# Designing a Minibinder Against a MarR Family Transcriptional Regulator

The target is a MarR family winged helix-turn-helix transcriptional regulator from Actinomycetes; the sequence shown may be one domain of it.

Target sequence: MSEFIATFTRAAKLMRSAADAAMIRHGVRVGQNLVLEALWERDGQTPGQIATGLGLATPTVVKMATRMETSGLLRRRPDESDGRLVRLHLTELGLSLRESVMNELAELERRATALLTVAERDQLRDGLARMAAALADSTPAAPAPAPAED

Starting minibinder sequence: SAFRDMVQRMIDRLRAKLAEAKRNVRTEEDDYYVDMLEMGIDSLEEVYETGSLAPFLMYLYLFGDL

This is the structural model for those sequences.
């Protein structure tokens, strides 16, 4: 594995683990915060809409939503126009967590970038955005995947 | 096909881990780990059906090594 890929992967794993540790104090796990963010932006989305926006399989979002409903963060309701569709709506608890979760993530960002100058942080953000654009333009073509690891 | 065979082997590996994890559930964290394995299997089943790796790569980003 190249030094760049290894360094990126390590940083990403540490960031994700730190985000989960920071959010669990508020009853939110990594992944669930992305569902919350989607619903804070636009409440009443279907699991399929959220899955498309997050790049996840729809059953994955359904499982996260089920756990979040059990935790009191959201409620599933049938769509008024099409009873085959299920829409996810935030509860008062789910709405109330916006500030706390966003503050935790902002604090994590400050800690994670503490060794960077403002210029370095901006350059890194721009570089990551360019990488994402390049990969999004490269249609995932041939199914020649790396095997999953334990 | 060789691709589908590889994806099936990945699914089988996660199912073995899932079975072991279910036997060892003691805490809320253990129960969440079971959910993560199930989500990984769901993502790979979509890969098997569609041929697209995208949902599994996002799963790995969110939950890999958790």
């Amino acid at each position: 594995m190249s030094e760049f890929i290894a360094t990126f992967t390590r940083a990403a794993k540490l960031m994700r683990s730190a985000a989960d540790a920071a959010m669990i104090r508020h009853g939110v796990r990594v992944g669930q915060n992305l569902v919350l963010e989607a619903l804070w932006e636009r409440d009443g989305q279907t699991p399929g809409q959220i899955a498309t926006g997050l790049g996840l399989a729809t059953p994955t979002v359904v499982k996260m939503a089920t756990r979040m409903e059990t935790s009191g963060l959201l409620r599933r309701r049938p769509d008024e126009s099409d009873g085959r569709l299920v829409r996810l709506h935030l509860t008062e608890l789910g709405l109330s967590l916006r500030e706390s979760v966003m503050n935790e993530l902002a604090e994590l960002e400050r800690r994670a970038t503490a060794l960077l100058t403002v210029a370095e942080r901006d350059q890194l953000r721009d570089g990551l955005a360019r990488m994402a654009a390049a990969l999004a333009d490269s249609t995932p073509a041939a199914p020649a995947p790396a095997p999953a690891e334990d | 096909s060789a691709f589908r065979d590889m994806v099936q082997r990945m699914i089988d590996r996660l199912r073995a881990k899932l079975a072991e994890a279910k036997r060892n559930v003691r805490t809320e964290e253990d129960d969440y780990y079971v959910d993560m394995l199930e989500m990984g299997i769901d993502s790979l089943e979509e890969v098997y059906e569609t041929g697209s790796l995208a949902p599994f790569l996002m799963y790995l980003y969110l939950f890999g090594d958790l």

Every structure here is a model, and every statement about binding is a prediction computed from a modelled interface, not a laboratory measurement.

1. The first mutant carries histidine in place of Arg13, on the binder's first helix, and phenylalanine in place of Met58, on its third. It is expected to be a weaker binder than the starting design, which therefore stays the best design so far. Arg13 has no steady contact with the target. Met58 lies against the target's Gly55 and Leu56, so its swap touches a working part of the interface. The model does not place either new side chain reliably, so the contacts cannot explain the drop or divide it between the two swaps.

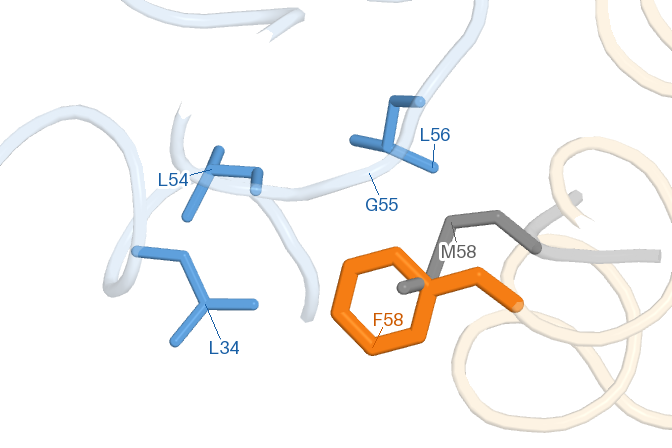
Phenylalanine in place of the binder's Met58, with the old side chain in gray, the new one in orange and the target's Leu34, Leu54, Gly55 and Leu56 in blue. Here and below, any dashes link polar atoms that lie close in one sampled model; a bond that most other predictions lack is treated as absent in the text.

2. The next mutant has lysine in place of Glu28 and tyrosine in place of Glu29, both early in the second helix. It scores about level with the starting design, which is kept. Glu28 only grazes the target's Arg67, while Glu29 forms a salt bridge with the target's Arg29. Neither new residue holds a steady contact, and the binder shifts its position slightly on the target. Losing the Glu29 salt bridge therefore carries little predicted cost here, perhaps because the shifted pose makes up for it.

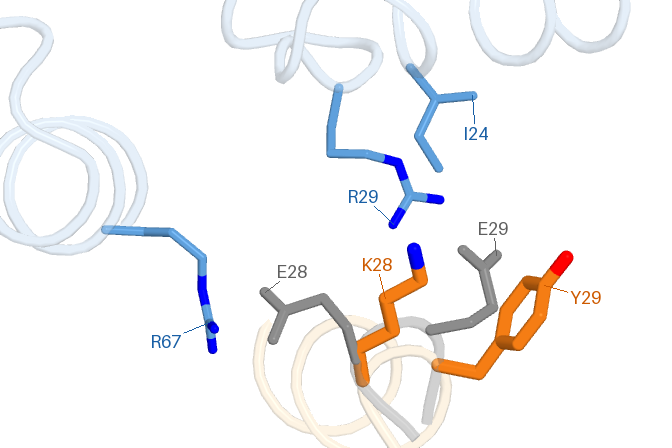
Lysine in place of Glu28 and tyrosine in place of Glu29, near the target's Ile24, Arg29 and Arg67.

3. Further along the second helix, tyrosine takes the place of both Asp42 and Glu46. This mutant is predicted to stabilize the complex relative to the starting design, and it becomes the best design so far. Tyr42 still lies against the target's Pro59, as Asp42 did. Tyr46 keeps the contact with the target's Ala57 and adds one with Leu56. The likely reason is that broad aromatic rings suit this nonpolar surface better than short acidic chains. The pose also shifts: Asp35 gains a salt bridge with the target's Lys63, while Pro55, Met58 and Leu62 each give up a contact. The two tyrosines arrive together, so neither can claim the gain alone.

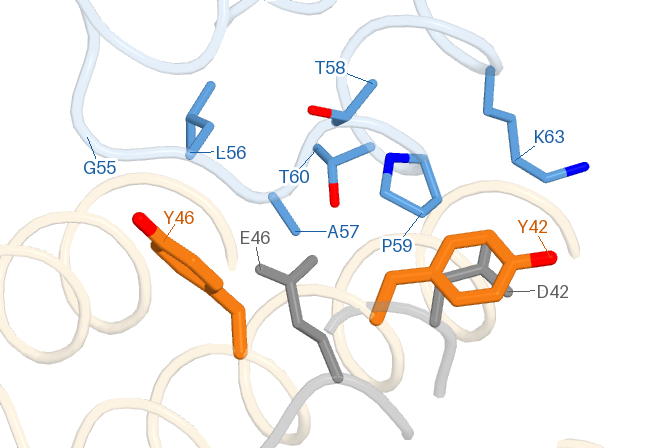
Tyrosine in place of Asp42 and of Glu46, with the target's Gly55, Leu56, Ala57, Thr58, Pro59, Thr60 and Lys63.

4. Arginine now replaces Met58 on the third helix, and serine replaces Asp65 in the loop near the binder's C-terminus. The mutant scores below the best design so far and is set aside. Met58 packs against the target's Leu34 and Leu56; Arg58 keeps only Leu56, though its side chain adds a hydrogen bond to the backbone of Leu54. Asp65 forms a salt bridge with the target's Arg16, which Ser65 reduces to a hydrogen bond. A plausible reading is that a charged chain suits the leucine-lined site less well and that an uncharged one holds Arg16 less firmly, but the two effects are not separated.

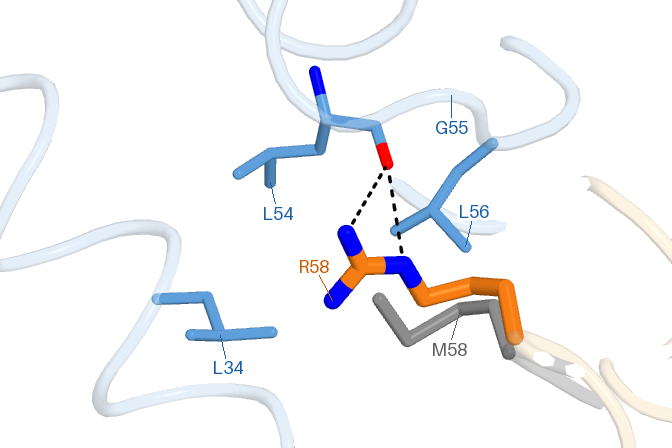
Arginine in place of Met58, beside the target's Leu34, Leu54, Gly55 and Leu56.

5. This mutant combines leucine in place of Phe3, on the first helix, with glutamine in place of Gly51, in the loop between the second and third helices. Its score hardly differs from that of the best design so far, which remains in place. Phe3 rests on the target's Pro140, and Leu3 loses that contact. Gly51 merely brushes Thr139 and Pro140, and Gln51 finds nothing steady. Both positions appear to lie at the margin of the interface, where a lost contact matters little to the prediction.

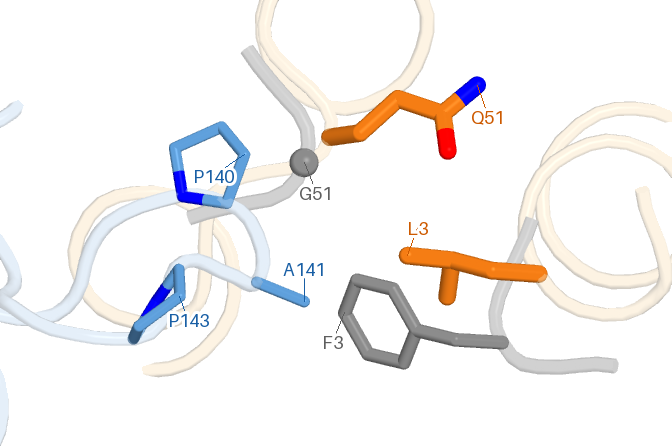
Leucine in place of Phe3 and glutamine in place of Gly51, near the target's Pro140, Ala141 and Pro143.

6. Asparagine in place of Asp35, on the second helix, is paired with leucine in place of Met58, on the third. The pair is predicted to destabilize the complex severely, and the best design so far does not change. Asp35 forms salt bridges with both Lys63 and Arg67 of the target; Met58 packs on Leu34 and Leu56. No dependable placement emerges for either new residue. Asparagine has no negative charge to offer the two basic residues, which probably contributes, but the share due to Leu58 is unknown.

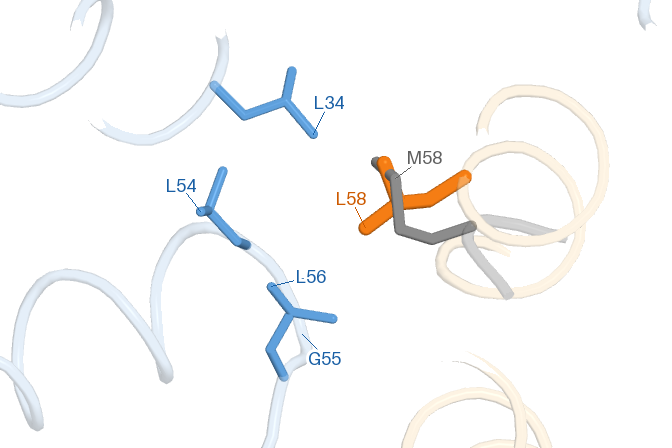
Leucine in place of Met58, with the target's Leu34, Leu54, Gly55 and Leu56.

7. Here aspartate stands in place of Glu29 and isoleucine in place of Leu62, near the end of the third helix. The mutant is expected to be a weaker binder than the best design so far, so neither swap is kept. Asp29 loses the salt bridge with the target's Arg29. Ile62 keeps its backbone hydrogen bond to Arg16 and touches more of the target than Leu62 did, adding Gly31, Leu34 and Met64 to Leu56. Neighboring Tyr61, however, loses its own backbone hydrogen bond to Arg16. The contacts point both ways and do not settle the cause.

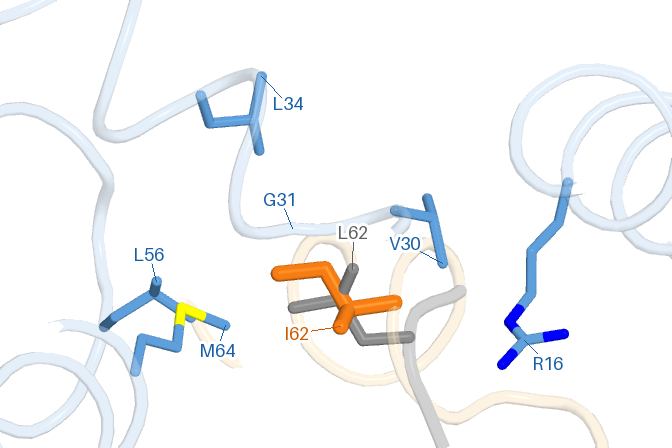
Isoleucine in place of Leu62, near the target's Arg16, Val30, Gly31, Leu34, Leu56 and Met64.

8. A single swap follows: aspartate in place of Ser43, between the two tyrosines on the second helix. It scores far above the best design so far and takes its place. Ser43 makes one hydrogen bond, to the target's Thr60. Asp43 retains it, adds a side-chain hydrogen bond to the backbone of Ala57, and packs on Leu56 and Ala57. The longer, acidic side chain can probably engage several polar partners at once. Phe63 loses a contact with Thr60, evidently a small price in the model. With only one residue changed, the predicted gain belongs to this swap.

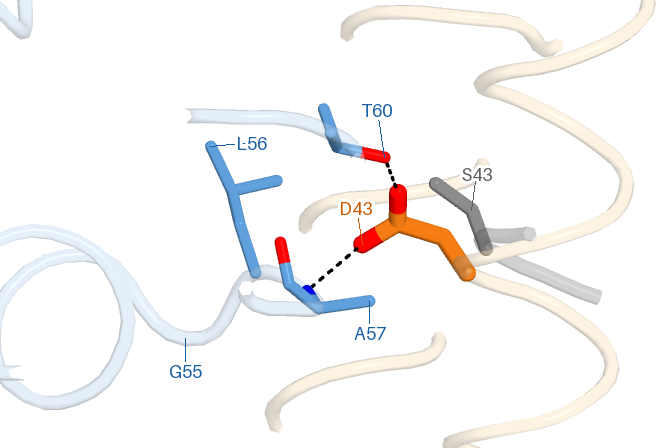
Aspartate in place of Ser43, with the target's Gly55, Leu56, Ala57 and Thr60.

9. Alanine in place of Leu57, on the third helix, is tested alone. This mutant is predicted to bind about as well as the best design so far, which is retained. Leu57 packs on the target's Leu135, and the much smaller Ala57 reaches nothing steadily. The contact with Leu135 therefore seems to add little to the predicted binding.

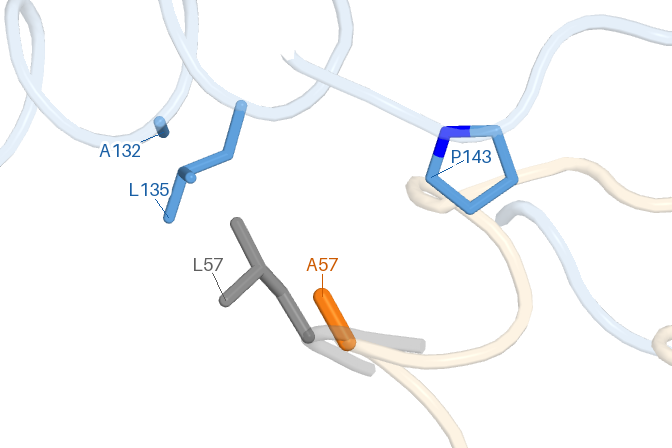
Alanine in place of Leu57, near the target's Ala132, Leu135 and Pro143.

10. Asparagine in place of Tyr46 is also a lone swap. The result is a far weaker predicted binder, and Tyr46 stays. The tyrosine packs on the target's Leu56 and Ala57, whereas the model gives no reliable position for Asn46. The small, polar side chain probably cannot replace the aromatic ring on this nonpolar patch. Since nothing else changes, the large predicted loss can be assigned to position 46.

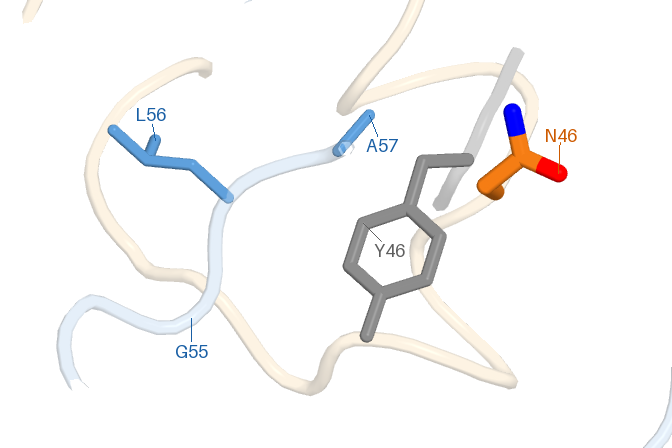
Asparagine in place of Tyr46, beside the target's Gly55, Leu56 and Ala57.

11. Proline in place of Gly51 comes together with alanine in place of Leu62. Against the best design so far, which is kept, the mutant scores far lower. Pro51 gains a contact with the target's Thr139, but Ala62 loses those that Leu62 makes with Val30 and Leu56. The whole pose moves: Asp43 no longer packs on Leu56 and Ala57, Met58 leaves Leu56, and Glu29 comes near the target's Asp20, which has the same charge. The shortened side chain at 62 may weaken the nonpolar packing, though Pro51 could share the blame.

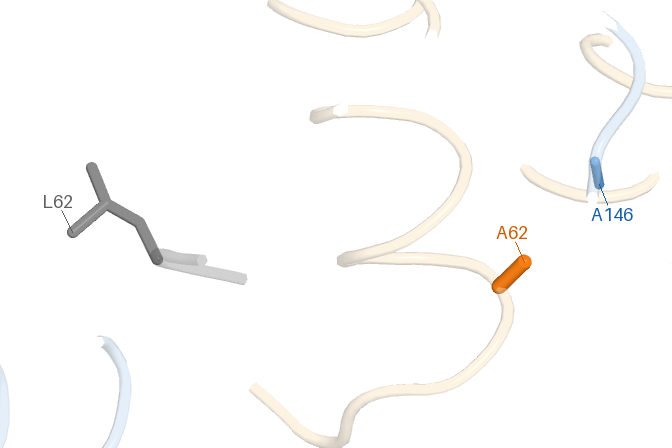
Alanine in place of Leu62, with the earlier binder laid onto the new pose and the target's Ala146 drawn.

12. Leucine in place of Tyr46 is joined by phenylalanine in place of Leu62. The mutant is predicted to destabilize the complex strongly, and both original residues remain. Leu46 still meets the target's Ala57 but loses Leu56. Phe62 gains a backbone hydrogen bond to Arg16 yet gives up its packing on Val30 and Leu56. Contacts from Tyr32 to Arg67 and from Asp43 to Ala57 also vanish. Nonpolar character alone evidently does not rescue this pair, and the loss cannot be split between them.

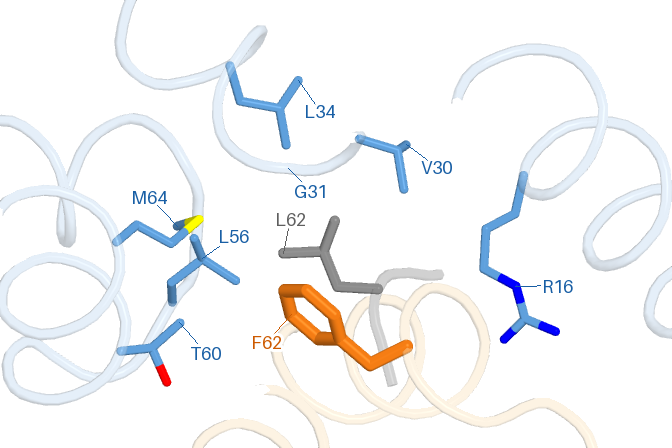
Phenylalanine in place of Leu62, with the target's Arg16, Val30, Gly31, Leu34, Leu56, Thr60 and Met64.

13. With valine in place of Ala54, at the start of the third helix, the mutant ranks as a weaker predicted binder than the best design so far, and the alanine is kept. Ala54 only skims the target's Ala136, while Val54 packs on Leu135. An added contact thus accompanies a poorer score. The listed contacts do not show why.

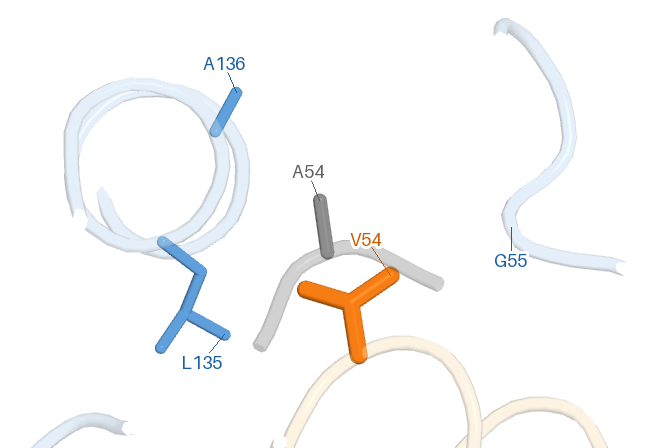
Valine in place of Ala54, near the target's Gly55, Leu135 and Ala136.

14. Alanine in place of Leu57 returns, now with alanine in place of Pro55 as well. This mutant scores above the best design so far and replaces it. Ala55, like Pro55, lies only at the edge of the target's Gly55, and Ala57 again gives up Leu135. Because the Leu57 swap alone changes little, the improvement seems to depend on Ala55, either by itself or in combination with Ala57. No new target contact accounts for it.

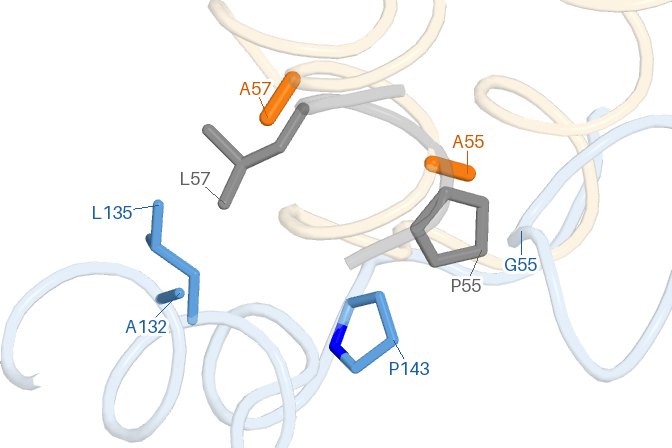
Alanine in place of Pro55 and of Leu57, with the target's Gly55, Ala132, Leu135 and Pro143.

15. Threonine in place of Asp43 is combined with phenylalanine in place of Ala57. The pair is expected to bind far more weakly, so the best design so far stands. Thr43 keeps the hydrogen bond to the target's Thr60 but loses the one to the backbone of Ala57, along with the packing on Leu56, Ala57 and Thr60. Phe57 gains contacts with the target's Phe8 and Leu135. Those additions do not offset the losses, which also include contacts made by Asp35, Tyr46 and Met58. Losing the acidic group at 43 is a likely factor, not a proven sole cause.

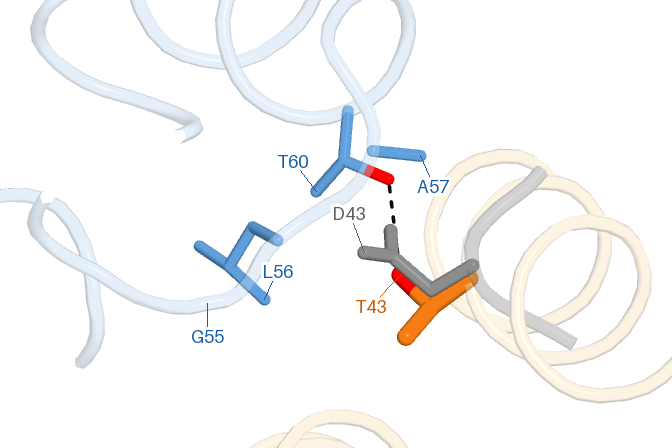
Threonine in place of Asp43, with the target's Gly55, Leu56, Ala57 and Thr60.

16. Glutamine in place of Glu38, on the second helix, accompanies methionine in place of Leu53, at the start of the third. Predicted binding is essentially unchanged, and the best design so far is retained. Gln38 still packs on the target's Lys63 but has no charge for the salt bridge. Met53 keeps Pro140 and adds Leu135, while Tyr46 loses Leu56. Asp35 also pairs with Lys63, which may soften the loss at 38; a small benefit from Met53 could equally be hiding it.

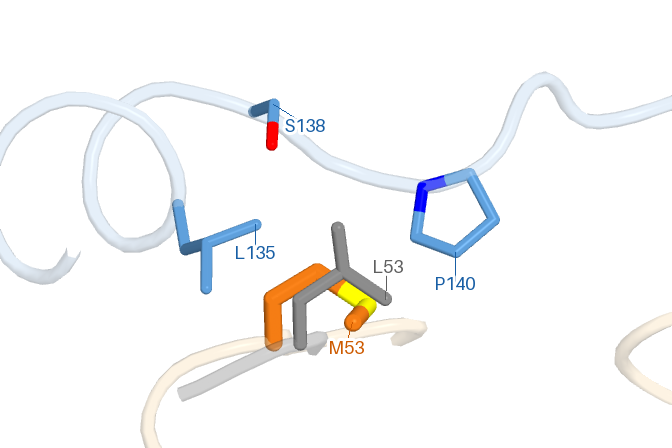
Methionine in place of Leu53, near the target's Leu135, Ser138 and Pro140.

17. Two edge positions change next, with aspartate in place of Arg4 on the first helix and arginine in place of Ser52 in the loop before the third. The mutant falls far below the best design so far, which is unaltered. Arg4 lies only at the fringe of the target's Pro147, and Ser52 has similarly slight contact with Thr139 and Pro140. The model settles on no clear position for the replacements. Such light contacts do not explain so large a predicted loss.

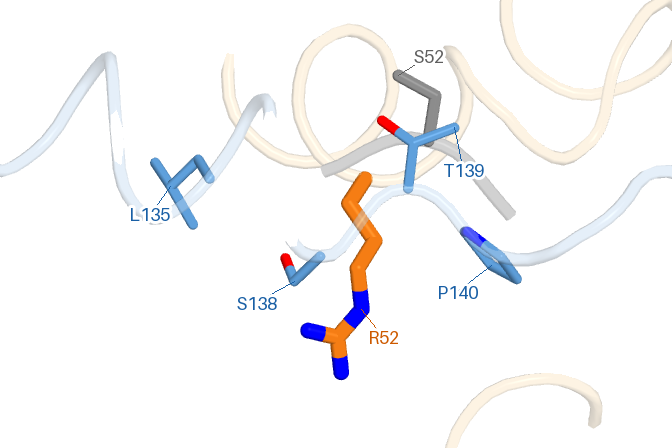
Arginine in place of Ser52, with the target's Leu135, Ser138, Thr139 and Pro140.

18. Phenylalanine in place of Leu62 is tried again, this time with tryptophan in place of Gly64 in the loop just beyond the third helix. The complex is predicted to be strongly destabilized, and neither swap is carried forward. Phe62 keeps its backbone hydrogen bond to Arg16 and adds Gly31 and Leu34 to its packing; Trp64 packs on Lys13 and Arg16. Elsewhere, Asp35 loses packing on Arg67, Tyr46 loses Leu56, and Met58 trades Leu34 for Gly55. The bulky rings may disturb neighboring contacts, but their separate effects are unknown.

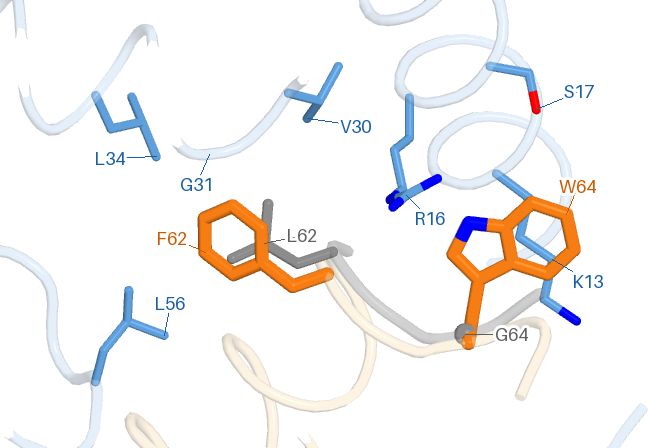
Phenylalanine in place of Leu62 and tryptophan in place of Gly64, near the target's Lys13, Arg16, Ser17, Val30, Gly31, Leu34 and Leu56.

19. The last mutant has glutamine in place of Asp35 and phenylalanine in place of Tyr61. It is expected to be a weaker binder than the best design so far, which keeps both original residues. Gln35 packs on the target's Lys63 and hydrogen-bonds to Arg67, but both salt bridges are gone. Phe61 still packs on Arg16 and Val30 while losing the backbone hydrogen bond to Arg16. The missing negative charge at 35 is a reasonable partial explanation, with the contribution of Phe61 unresolved.

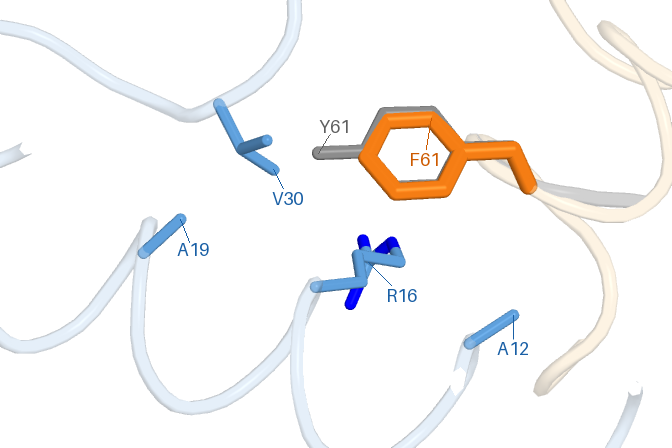
Phenylalanine in place of Tyr61, with the target's Ala12, Arg16, Ala19 and Val30.

The overall best is the mutant from paragraph 14. It differs from the starting design by Tyr42, Asp43, Tyr46, Ala55 and Ala57, and is predicted to bind far more strongly.

Final minibinder sequence: SAFRDMVQRMIDRLRAKLAEAKRNVRTEEDDYYVDMLEMGIYDLEYVYETGSLAAFAMYLYLFGDL

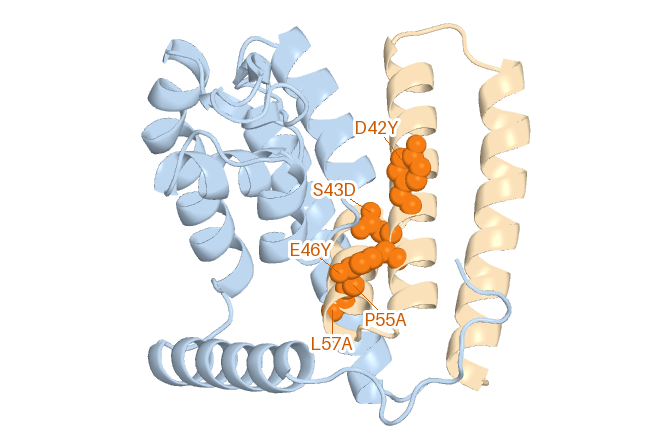
The whole final complex, with the target in pale blue, the binder in pale orange and the side chains that differ from the starting design as orange spheres.

What the predictions favor is a second helix that combines acidic and aromatic side chains. Asp35 faces the target's Lys63 and Arg67, and both mutants with an uncharged amide there score lower, though each carries a second swap. Asp43 has the clearest support: it bonds to Thr60 and the backbone of Ala57, and its arrival alone brings a large predicted gain. Tyr46 covers Leu56 and Ala57; asparagine there is strongly disfavored, and leucine does poorly alongside a second swap. Tyr42 rests on Pro59, but its own share is untested.

On the third helix, the predictions favor keeping Met58 against Leu34 and Leu56, and Leu62 against Val30 and Leu56. Every mutant that changes either one scores lower, always with another swap present. Small residues suit positions 54, 55 and 57, although contacts do not explain why, and the evidence at 55 and 57 comes partly from combined swaps. Asp65 offers a charge to Arg16, with only paired evidence in its favor.

It is best to avoid removing the acidic groups at 35 and 43, or trading Tyr46 for a small polar residue. Extra contact is no guarantee either: valine at 54 gains some and still scores lower. The salt bridges of Glu29 and Glu38 look more dispensable, since paired swaps that remove them can leave the prediction almost unchanged.